The target is a GST N-terminal domain-containing protein from the Parcubacteria group.

Target sequence (residues cited without a prefix): MLTLYLQPFCHYCERVLRFISEHELSVHTKDISREASVATELIALGGKRQVPYLIDETAGVSMYESADIIEYLKTHYVH

Starting antibody Fv (heavy chain H: and light chain L:, each numbered sequentially): VH: EVQLVESGGGLVQPGGSLRLSCAASGYTFSKYYMHWVRQAPGKGLEWVGYNFLRFGLENYNEKFKGRFTISSDKSKNTAYLQMNSLRAEDTAVYYCSRSEFVPGLDYWGQGTLVTVSS VL: DIQMTQSPSSLSASVGDRVTITCRASQAIDDYLAWYQQKPGKAPKLLIYSASNLQTGVPSRFSGSGSGTDFTLTISSLQPEDFATYYCQELYSSPFTFGQGTKVEIK

This is the structural model for those sequences.
């Protein structure tokens, strides 16, 4: 299961969302701008209040940085 | 052609409810943000909220949270704004509007007038 | 909440004039700003997205500039069809706030 922490219209988040949309990937999203508890959760998981942040629960992998996220998705989820 | 058409506006008493519809065509409905924006007569624009079906995103102007609910029916390419506990200050033209991933609401409907009057 | 303050609230100008409208955000919003034109009885129309990018179909006399807190919409040579009210909007942080509007009247 893929989860992406994001903020709408954030330039780097939108790059990841565009990639996900273009390749029709399945991802759950969590919006840190909607509730403070989501931002607190992100900090607890990743260590800083920064988006985008990806968790691949099945693979036990997580990462910041839109470029790294896109490369990870491309390598593991796109043919 | 991208088209957005609002409907469902009208006269309603204070404390009443009304559901607005926004019929969309000419694009893949679920892959864009759908916003609601209102404008009281002679006043400026006020953002109400959005949803984005592809990613299950939604957000509300806290001013309206608890009274207004945004939903969609993907099979009908239609967004809805459910308005409850209406007040006189909710009198406005309500627009639906679309955005992609960049900061800008690129297509707008013609608007539908809601009048809340005793 | 981010507050967007437009200046001026209204102006009158002649055809051919250069018109400048400013929008100030109460906090930094990078380039997450849009400009809209609204004519009486009509829906708003997107002019500028991401602070400086001209929307398809919008005349090149419209331009946007700025980032951070201070933004400008410029009409290089005002035309009769530019009579309208202009709004900025931030799309940085919910709620996505509009400026109060600037009414442009043509003499």

All structures and binding effects here come from computation rather than measurement.

Q: In the starting design, H:Y33 of CDR-H1 packs against target P8 and F9, and H:P103 of CDR-H3 grazes F9. True or false: H:Y33F + H:P103R would boost predicted affinity.

A: False; predicted affinity falls sharply, and the complex cannot be modelled reliably. Losing the tyrosine hydroxyl could matter, as could swapping a rigid proline for a long, charged arginine, but the two effects cannot be separated. The starting design remains the incumbent, the best so far.

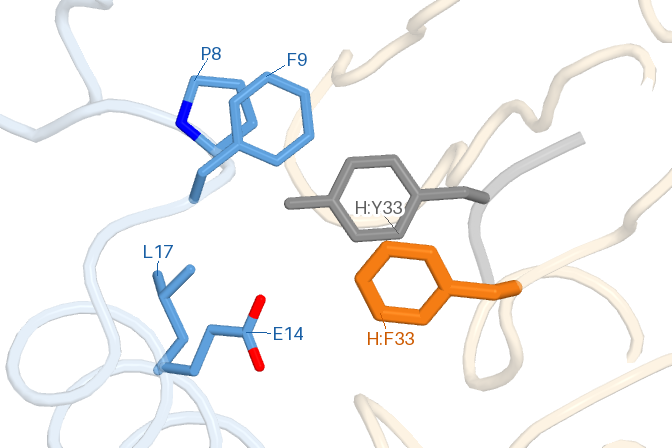
H:Y33F near target P8, F9, E14 and L17, with the old side chain gray, the new one orange and the target's residues blue. Dashes in these pictures mark polar contacts in a single prediction; some don't hold up in repeat predictions, and the text doesn't count them.

Q: L:F96 in CDR-L3 rests against target F9. Is L:F96L likely to be harmful to binding?

A: No, it is predicted to be about neutral. Leucine hardly reaches F9, but other binder residues also surround that ring, which may make this contact dispensable. The incumbent keeps its phenylalanine.

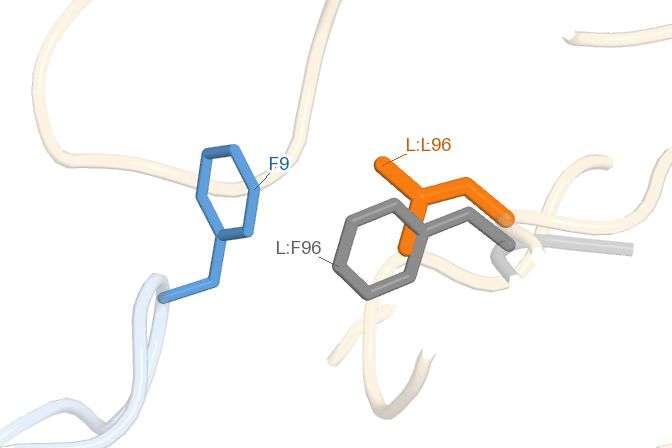
L:F96L beside target F9.

Q: L:Y32 in CDR-L1 packs against target F9 and C10 and hydrogen-bonds to the backbone of F9 and H11. Does L:Y32W leave predicted binding increased, decreased or unchanged?

A: Increased. Tryptophan gives up the backbone hydrogen bonds but packs against Q7 as well as F9 and C10. Elsewhere, H:K31 gains a salt bridge to target E24, and L:D31 a hydrogen bond to H11. The broader ring and these new polar contacts plausibly outweigh the loss. This design becomes the incumbent.

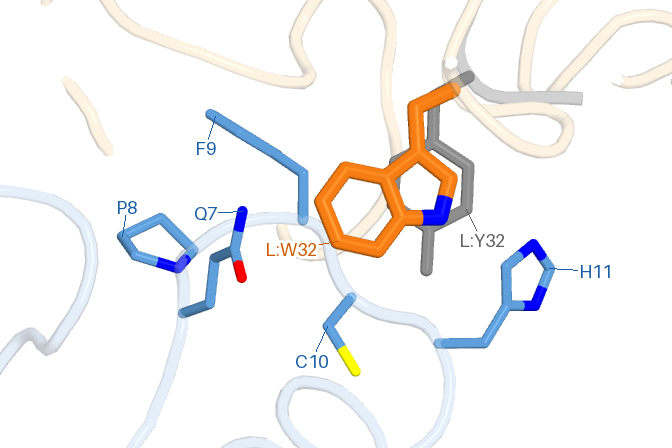
L:Y32W beside target Q7, P8, F9, C10 and H11.

Q: H:F101 in CDR-H3 lies against E14, L17 and R18 on a target helix. H:F101L: keep or toss, binding-wise?

A: Toss; predicted binding is far worse, and no dependable pose emerges. Leucine is hydrophobic too, so the site probably needs the breadth of a flat ring to cover L17 and the aliphatic stems of its charged neighbors.

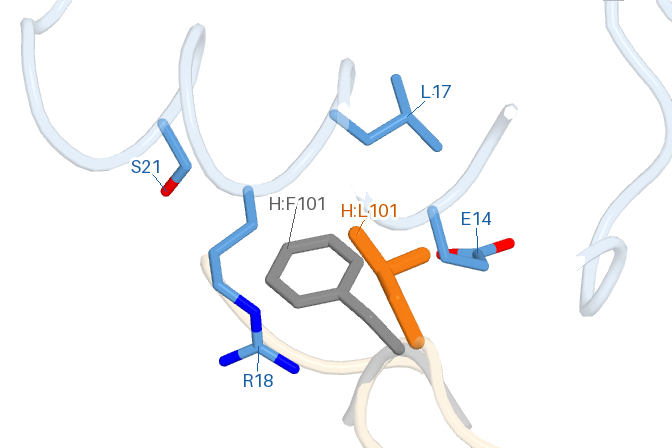
H:F101L, superposed on the earlier design's pose, with target E14, L17, R18 and S21.

Q: In CDR-H3, H:S99 only brushes target F9, while H:E100 forms a salt bridge with R18. How is predicted binding affected by H:S99R + H:E100G?

A: Very negatively. The arginine finds a salt bridge with target E14, but glycine holds no contact, H:Y33 leaves P8 and F9, and L:D31 loses its bond to H11. A bulky arginine may displace its neighbors, or glycine may loosen the loop. Either way, a new charge pair does not rescue the design, and both replacements are dropped.

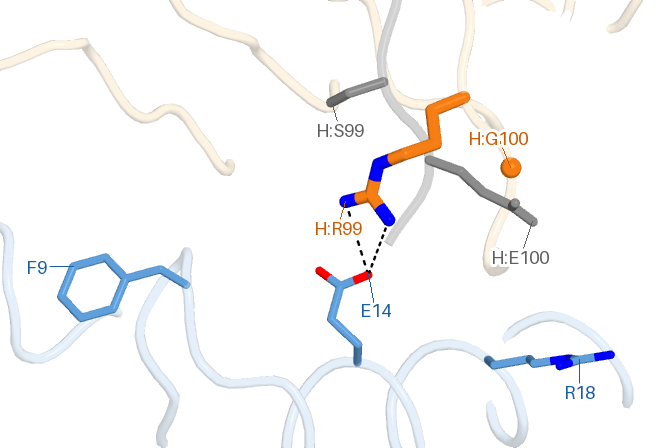
H:S99R + H:E100G with target F9, E14 and R18.

Q: L:L91 in CDR-L3 packs against target F9. What is the effect of L:L91W on computed affinity?

A: Computed affinity increases. Tryptophan packs against the same F9, while H:Y50 also meets that ring and H:F55 gains contact with V27. A large aromatic side chain probably fills the space around F9 more snugly than leucine. The replacement joins the incumbent.

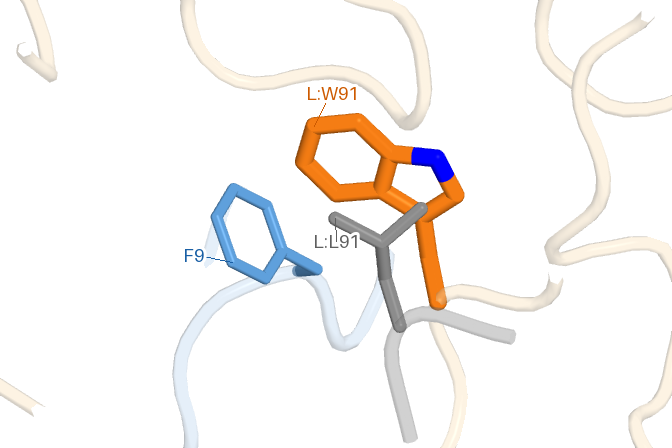
L:L91W beside target F9.

Q: H:F101 covers target E14, L17 and R18, and L:D31 in CDR-L1 hydrogen-bonds to H11. True or false: H:F101N + L:D31S would raise predicted affinity.

A: False; predicted affinity drops steeply, and the binder shifts. Asparagine hydrogen-bonds to E14 and the backbone of F9 and C10, while serine makes no lasting contact. H:K31 loses its salt bridge to E24, and H:R54 leaves the backbone of target L25 and ends up near the like-charged R18. Given the leucine result, losing the ring at H:101 is a likely cause, though the serine may contribute. Neither is kept.

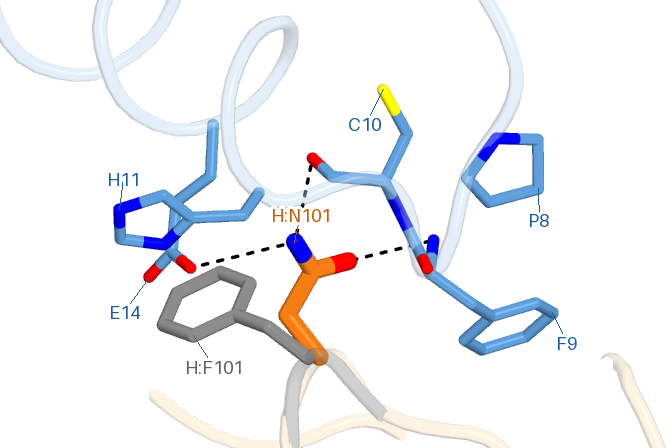
H:F101N, with the old binder superposed on the new pose, near target P8, F9, C10, H11 and E14.

Q: H:E58 in CDR-H2 holds target R34 through a salt bridge and a backbone hydrogen bond. Is H:E58I likely to harm binding?

A: Yes, it is predicted to be harmful. Isoleucine packs against R34 but keeps neither polar interaction, and H:F55 slips off V27. Some packing appears around P8 and E14, yet a branched aliphatic side chain seems a poor substitute as a partner for arginine. The incumbent stands.

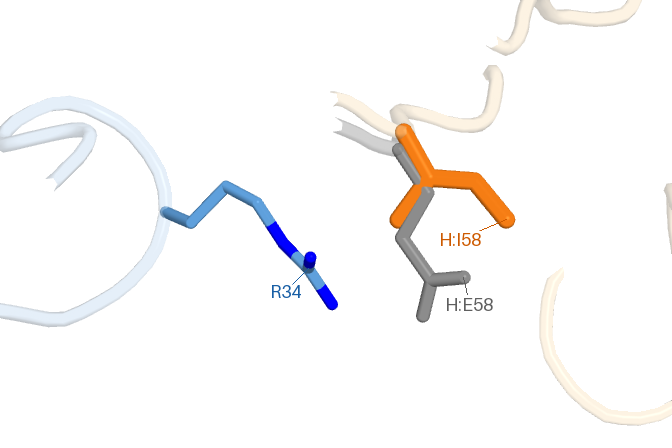
H:E58I beside target R34.

Q: L:W32 now packs against target F9, C10 and H11, while L:S94 in CDR-L3 has no stable contact with the target. Classify predicted binding after L:W32Y + L:S94T as increased, decreased or unchanged.

A: Increased. The restored tyrosine packs against C10 and H11 and hydrogen-bonds to the H11 backbone, while threonine stays clear of the target. H:Y33 gains packing on E14, and H:Y50 and H:L57 on P8. Tryptophan was preferred earlier, so perhaps its bulk is less useful once L:W91 sits against F9; alternatively, threonine may help indirectly. Both replacements enter the incumbent.

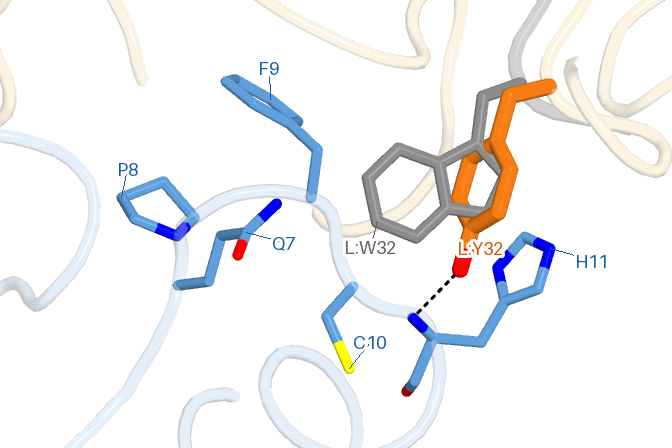
L:W32Y beside target Q7, P8, F9, C10 and H11.

Q: H:H35 in CDR-H1 touches target F9. H:H35L: keep or toss, binding-wise?

A: Either; predicted binding hardly changes. Leucine has no steady contact with the target, which suggests that this position, like L:96, is a minor part of the F9 pocket. The incumbent retains histidine.

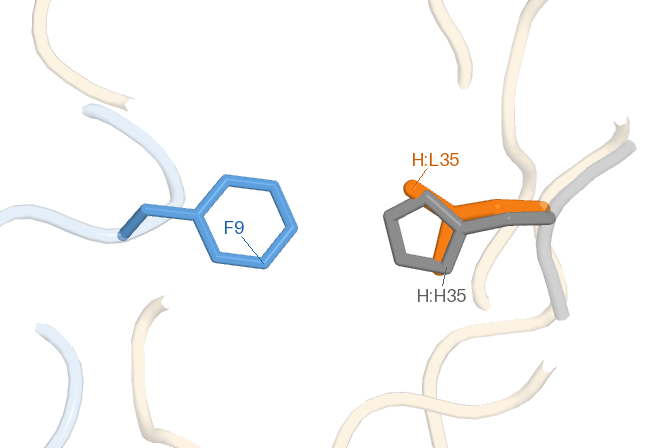
H:H35L near target F9.

Q: H:P103 now packs against target H11. How is modelled binding affected by H:P103H?

A: Negatively, by a wide margin. Histidine hydrogen-bonds to R18 instead, while H:Y33 loses its packing on P8 and E14, and H:F55 on V27. Proline restricts the backbone and may hold CDR-H3 in a shape that suits its neighbors, which would also fit the earlier result with arginine here. Proline stays.

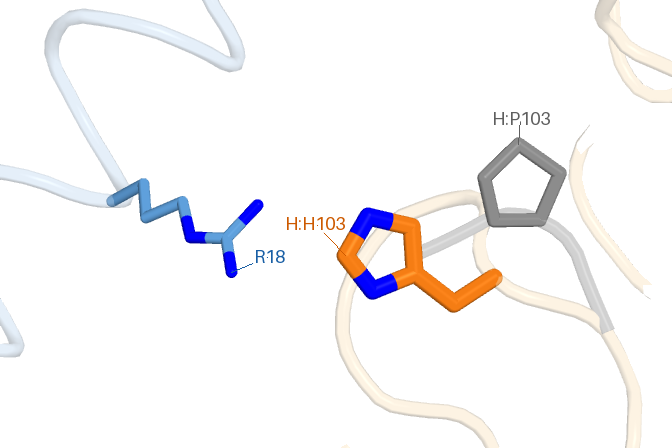
H:P103H, with the old binder superposed on the new pose, beside target R18.

Q: H:Y33 packs against target P8, F9 and E14 and hydrogen-bonds to E14, while H:V102 in CDR-H3 just skims R18. What does H:Y33E + H:V102L do to predicted affinity?

A: Predicted affinity decreases greatly, and the binder has no trustworthy placement. Glutamate removes the ring and would put a negative charge near E14. That makes it the likelier culprit, although the leucine is not tested alone. Both are discarded.

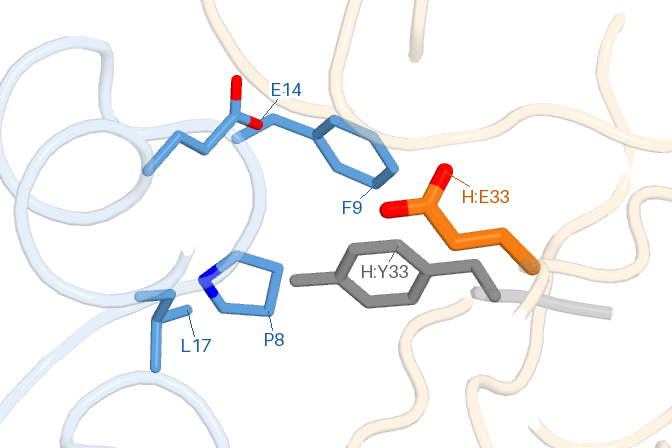
H:Y33E near target P8, F9, E14 and L17.

Q: H:F55 in CDR-H2 nestles among target L17, I20, S21, V27 and T29, and makes a backbone hydrogen bond with T29. True or false: H:F55Y would boost predicted affinity.

A: False; predicted affinity is much lower. Tyrosine moves out to pack against L17 and R18, hydrogen-bonding to E14 and the R18 backbone. H:Y33 loses E14, and H:R54 loses the L25 backbone. The largely hydrophobic pocket between helix and strand apparently cannot accommodate even an added hydroxyl. The incumbent is unchanged.

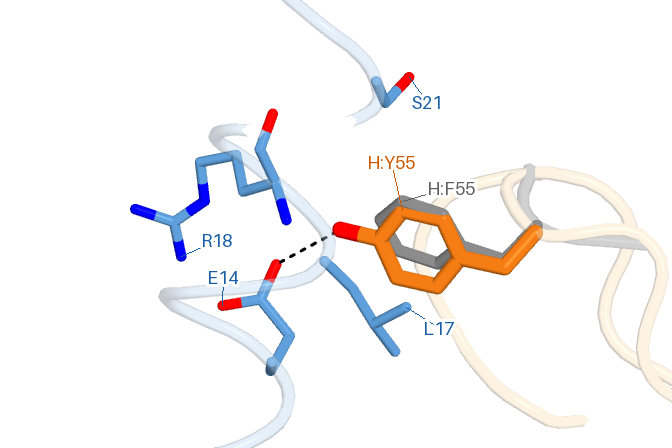
H:F55Y, with the old binder superposed on the new pose, near target E14, L17, R18 and S21.

Q: H:E58 meets target R34 with packing, a salt bridge and a backbone hydrogen bond, and H:E100 pairs with R18. Is H:E58F + H:E100S likely to be harmful to binding?

A: No, it is predicted to be beneficial, although both salt bridges disappear. Phenylalanine packs against R34, and serine lightly touches E14. An aromatic face can stack on arginine's flat, charged end as isoleucine cannot, and serine may relieve repulsion from E14. Neither can be credited alone, and both pass into the incumbent.

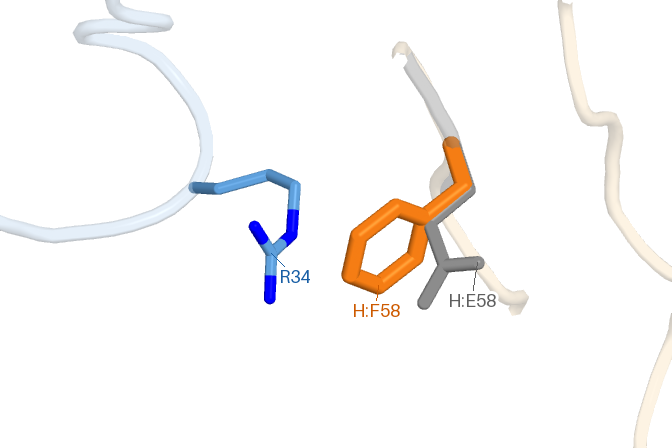
H:E58F beside target R34.

Q: H:F58 packs against target R34, and L:S50 in CDR-L2 sits at the edge of H11. Would you classify predicted binding after H:F58I + L:S50W as increased, decreased or unchanged?

A: Decreased. Isoleucine scarcely reaches R34, and tryptophan packs against H11 while H:P103 loses that contact. The result agrees with isoleucine's earlier showing at H:58, but tryptophan may also be crowding out the proline. Neither carries forward.

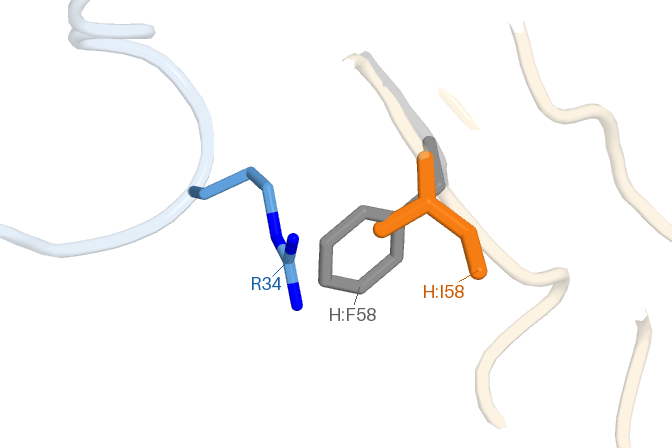
H:F58I beside target R34.

Q: L:D31 hydrogen-bonds to target H11, and L:Y92 in CDR-L3 makes only glancing contact with Q7. L:D31N + L:Y92K: keep or toss?

A: Either; computed binding is about the same. Asparagine preserves the hydrogen bond, so a negative charge seems unnecessary there, and lysine remains as peripheral as tyrosine was. The incumbent stays as it is.

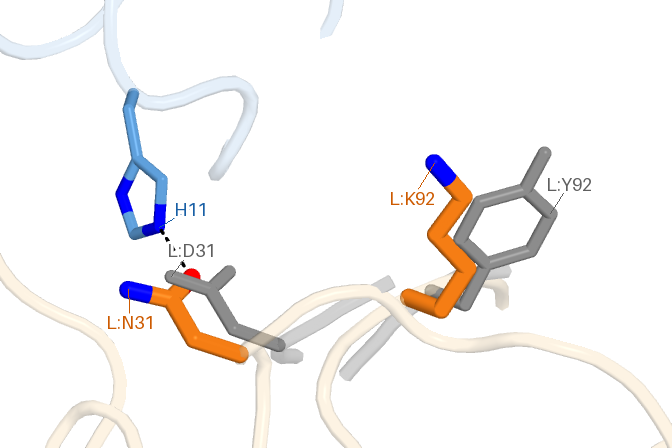
L:D31N + L:Y92K with target H11.

Q: H:F55 fills the pocket lined by target L17, I20, S21, V27 and T29, and L:W91 packs against F9. How is predicted binding affected by H:F55N + L:W91L?

A: Strongly negatively, with no reliable pose. Leucine at L:91 was less favorable earlier but still allowed a modelled complex. That points to the small, polar asparagine in a hydrophobic pocket as the probable main cause, though both may contribute. Both are rejected.

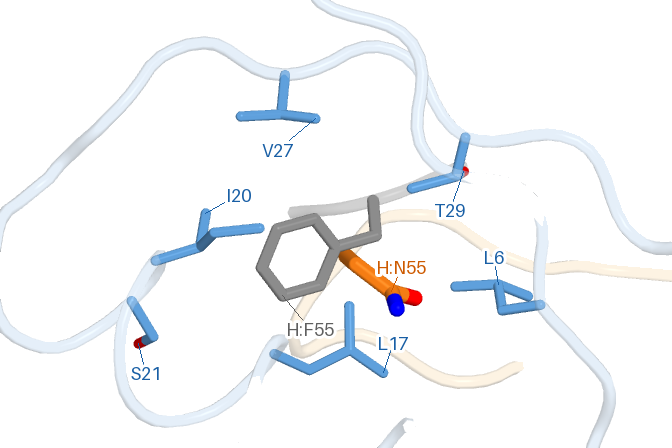
H:F55N near target L6, L17, I20, S21, V27 and T29.

The best design overall differs from the start by H:E58F + H:E100S + L:L91W + L:S94T. It is predicted to bind far better, and its interface is modelled with confidence.

Final sequence: VH: EVQLVESGGGLVQPGGSLRLSCAASGYTFSKYYMHWVRQAPGKGLEWVGYNFLRFGLFNYNEKFKGRFTISSDKSKNTAYLQMNSLRAEDTAVYYCSRSSFVPGLDYWGQGTLVTVSS VL: DIQMTQSPSSLSASVGDRVTITCRASQAIDDYLAWYQQKPGKAPKLLIYSASNLQTGVPSRFSGSGSGTDFTLTISSLQPEDFATYYCQEWYSTPFTFGQGTKVEIK

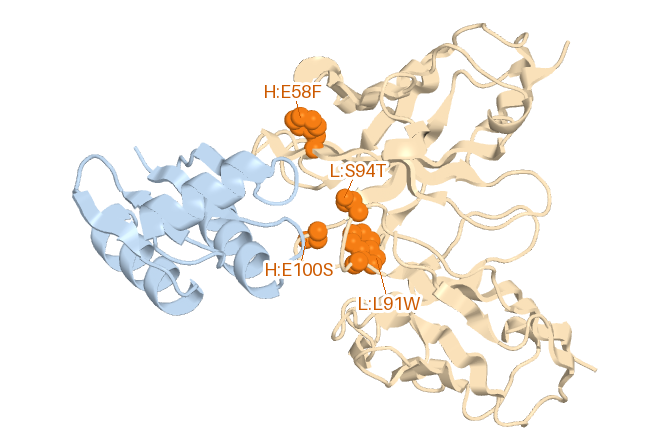
The whole final complex, with the target pale blue, the binder pale orange and the side chains that differ from the start as orange spheres.

Against this target, the predictions favor well-fitted aromatic side chains: phenylalanine at H:55 in the pocket around L17, I20 and V27, phenylalanine at H:101 across the helix face, and tryptophan at L:91 against F9. They also favor tyrosine at H:33, covering P8 and F9 while bonding to E14, and proline at H:103 beside H11.

Around that core, they support an aromatic at L:32 next to C10 and H11, a hydrogen-bonding partner for H11 at L:31, and phenylalanine at H:58 against R34, tested together with serine at H:100. H:K31 and H:R54 add polar contacts to E24 and the L25 backbone, though neither is varied. H:35, L:92 and L:96 appear tolerant.

The predictions argue against polar groups at H:55, smaller side chains at H:101, isoleucine at H:58 and replacing H:Y33 or H:P103. They also discourage trading established packing for a new hydrogen bond or salt bridge.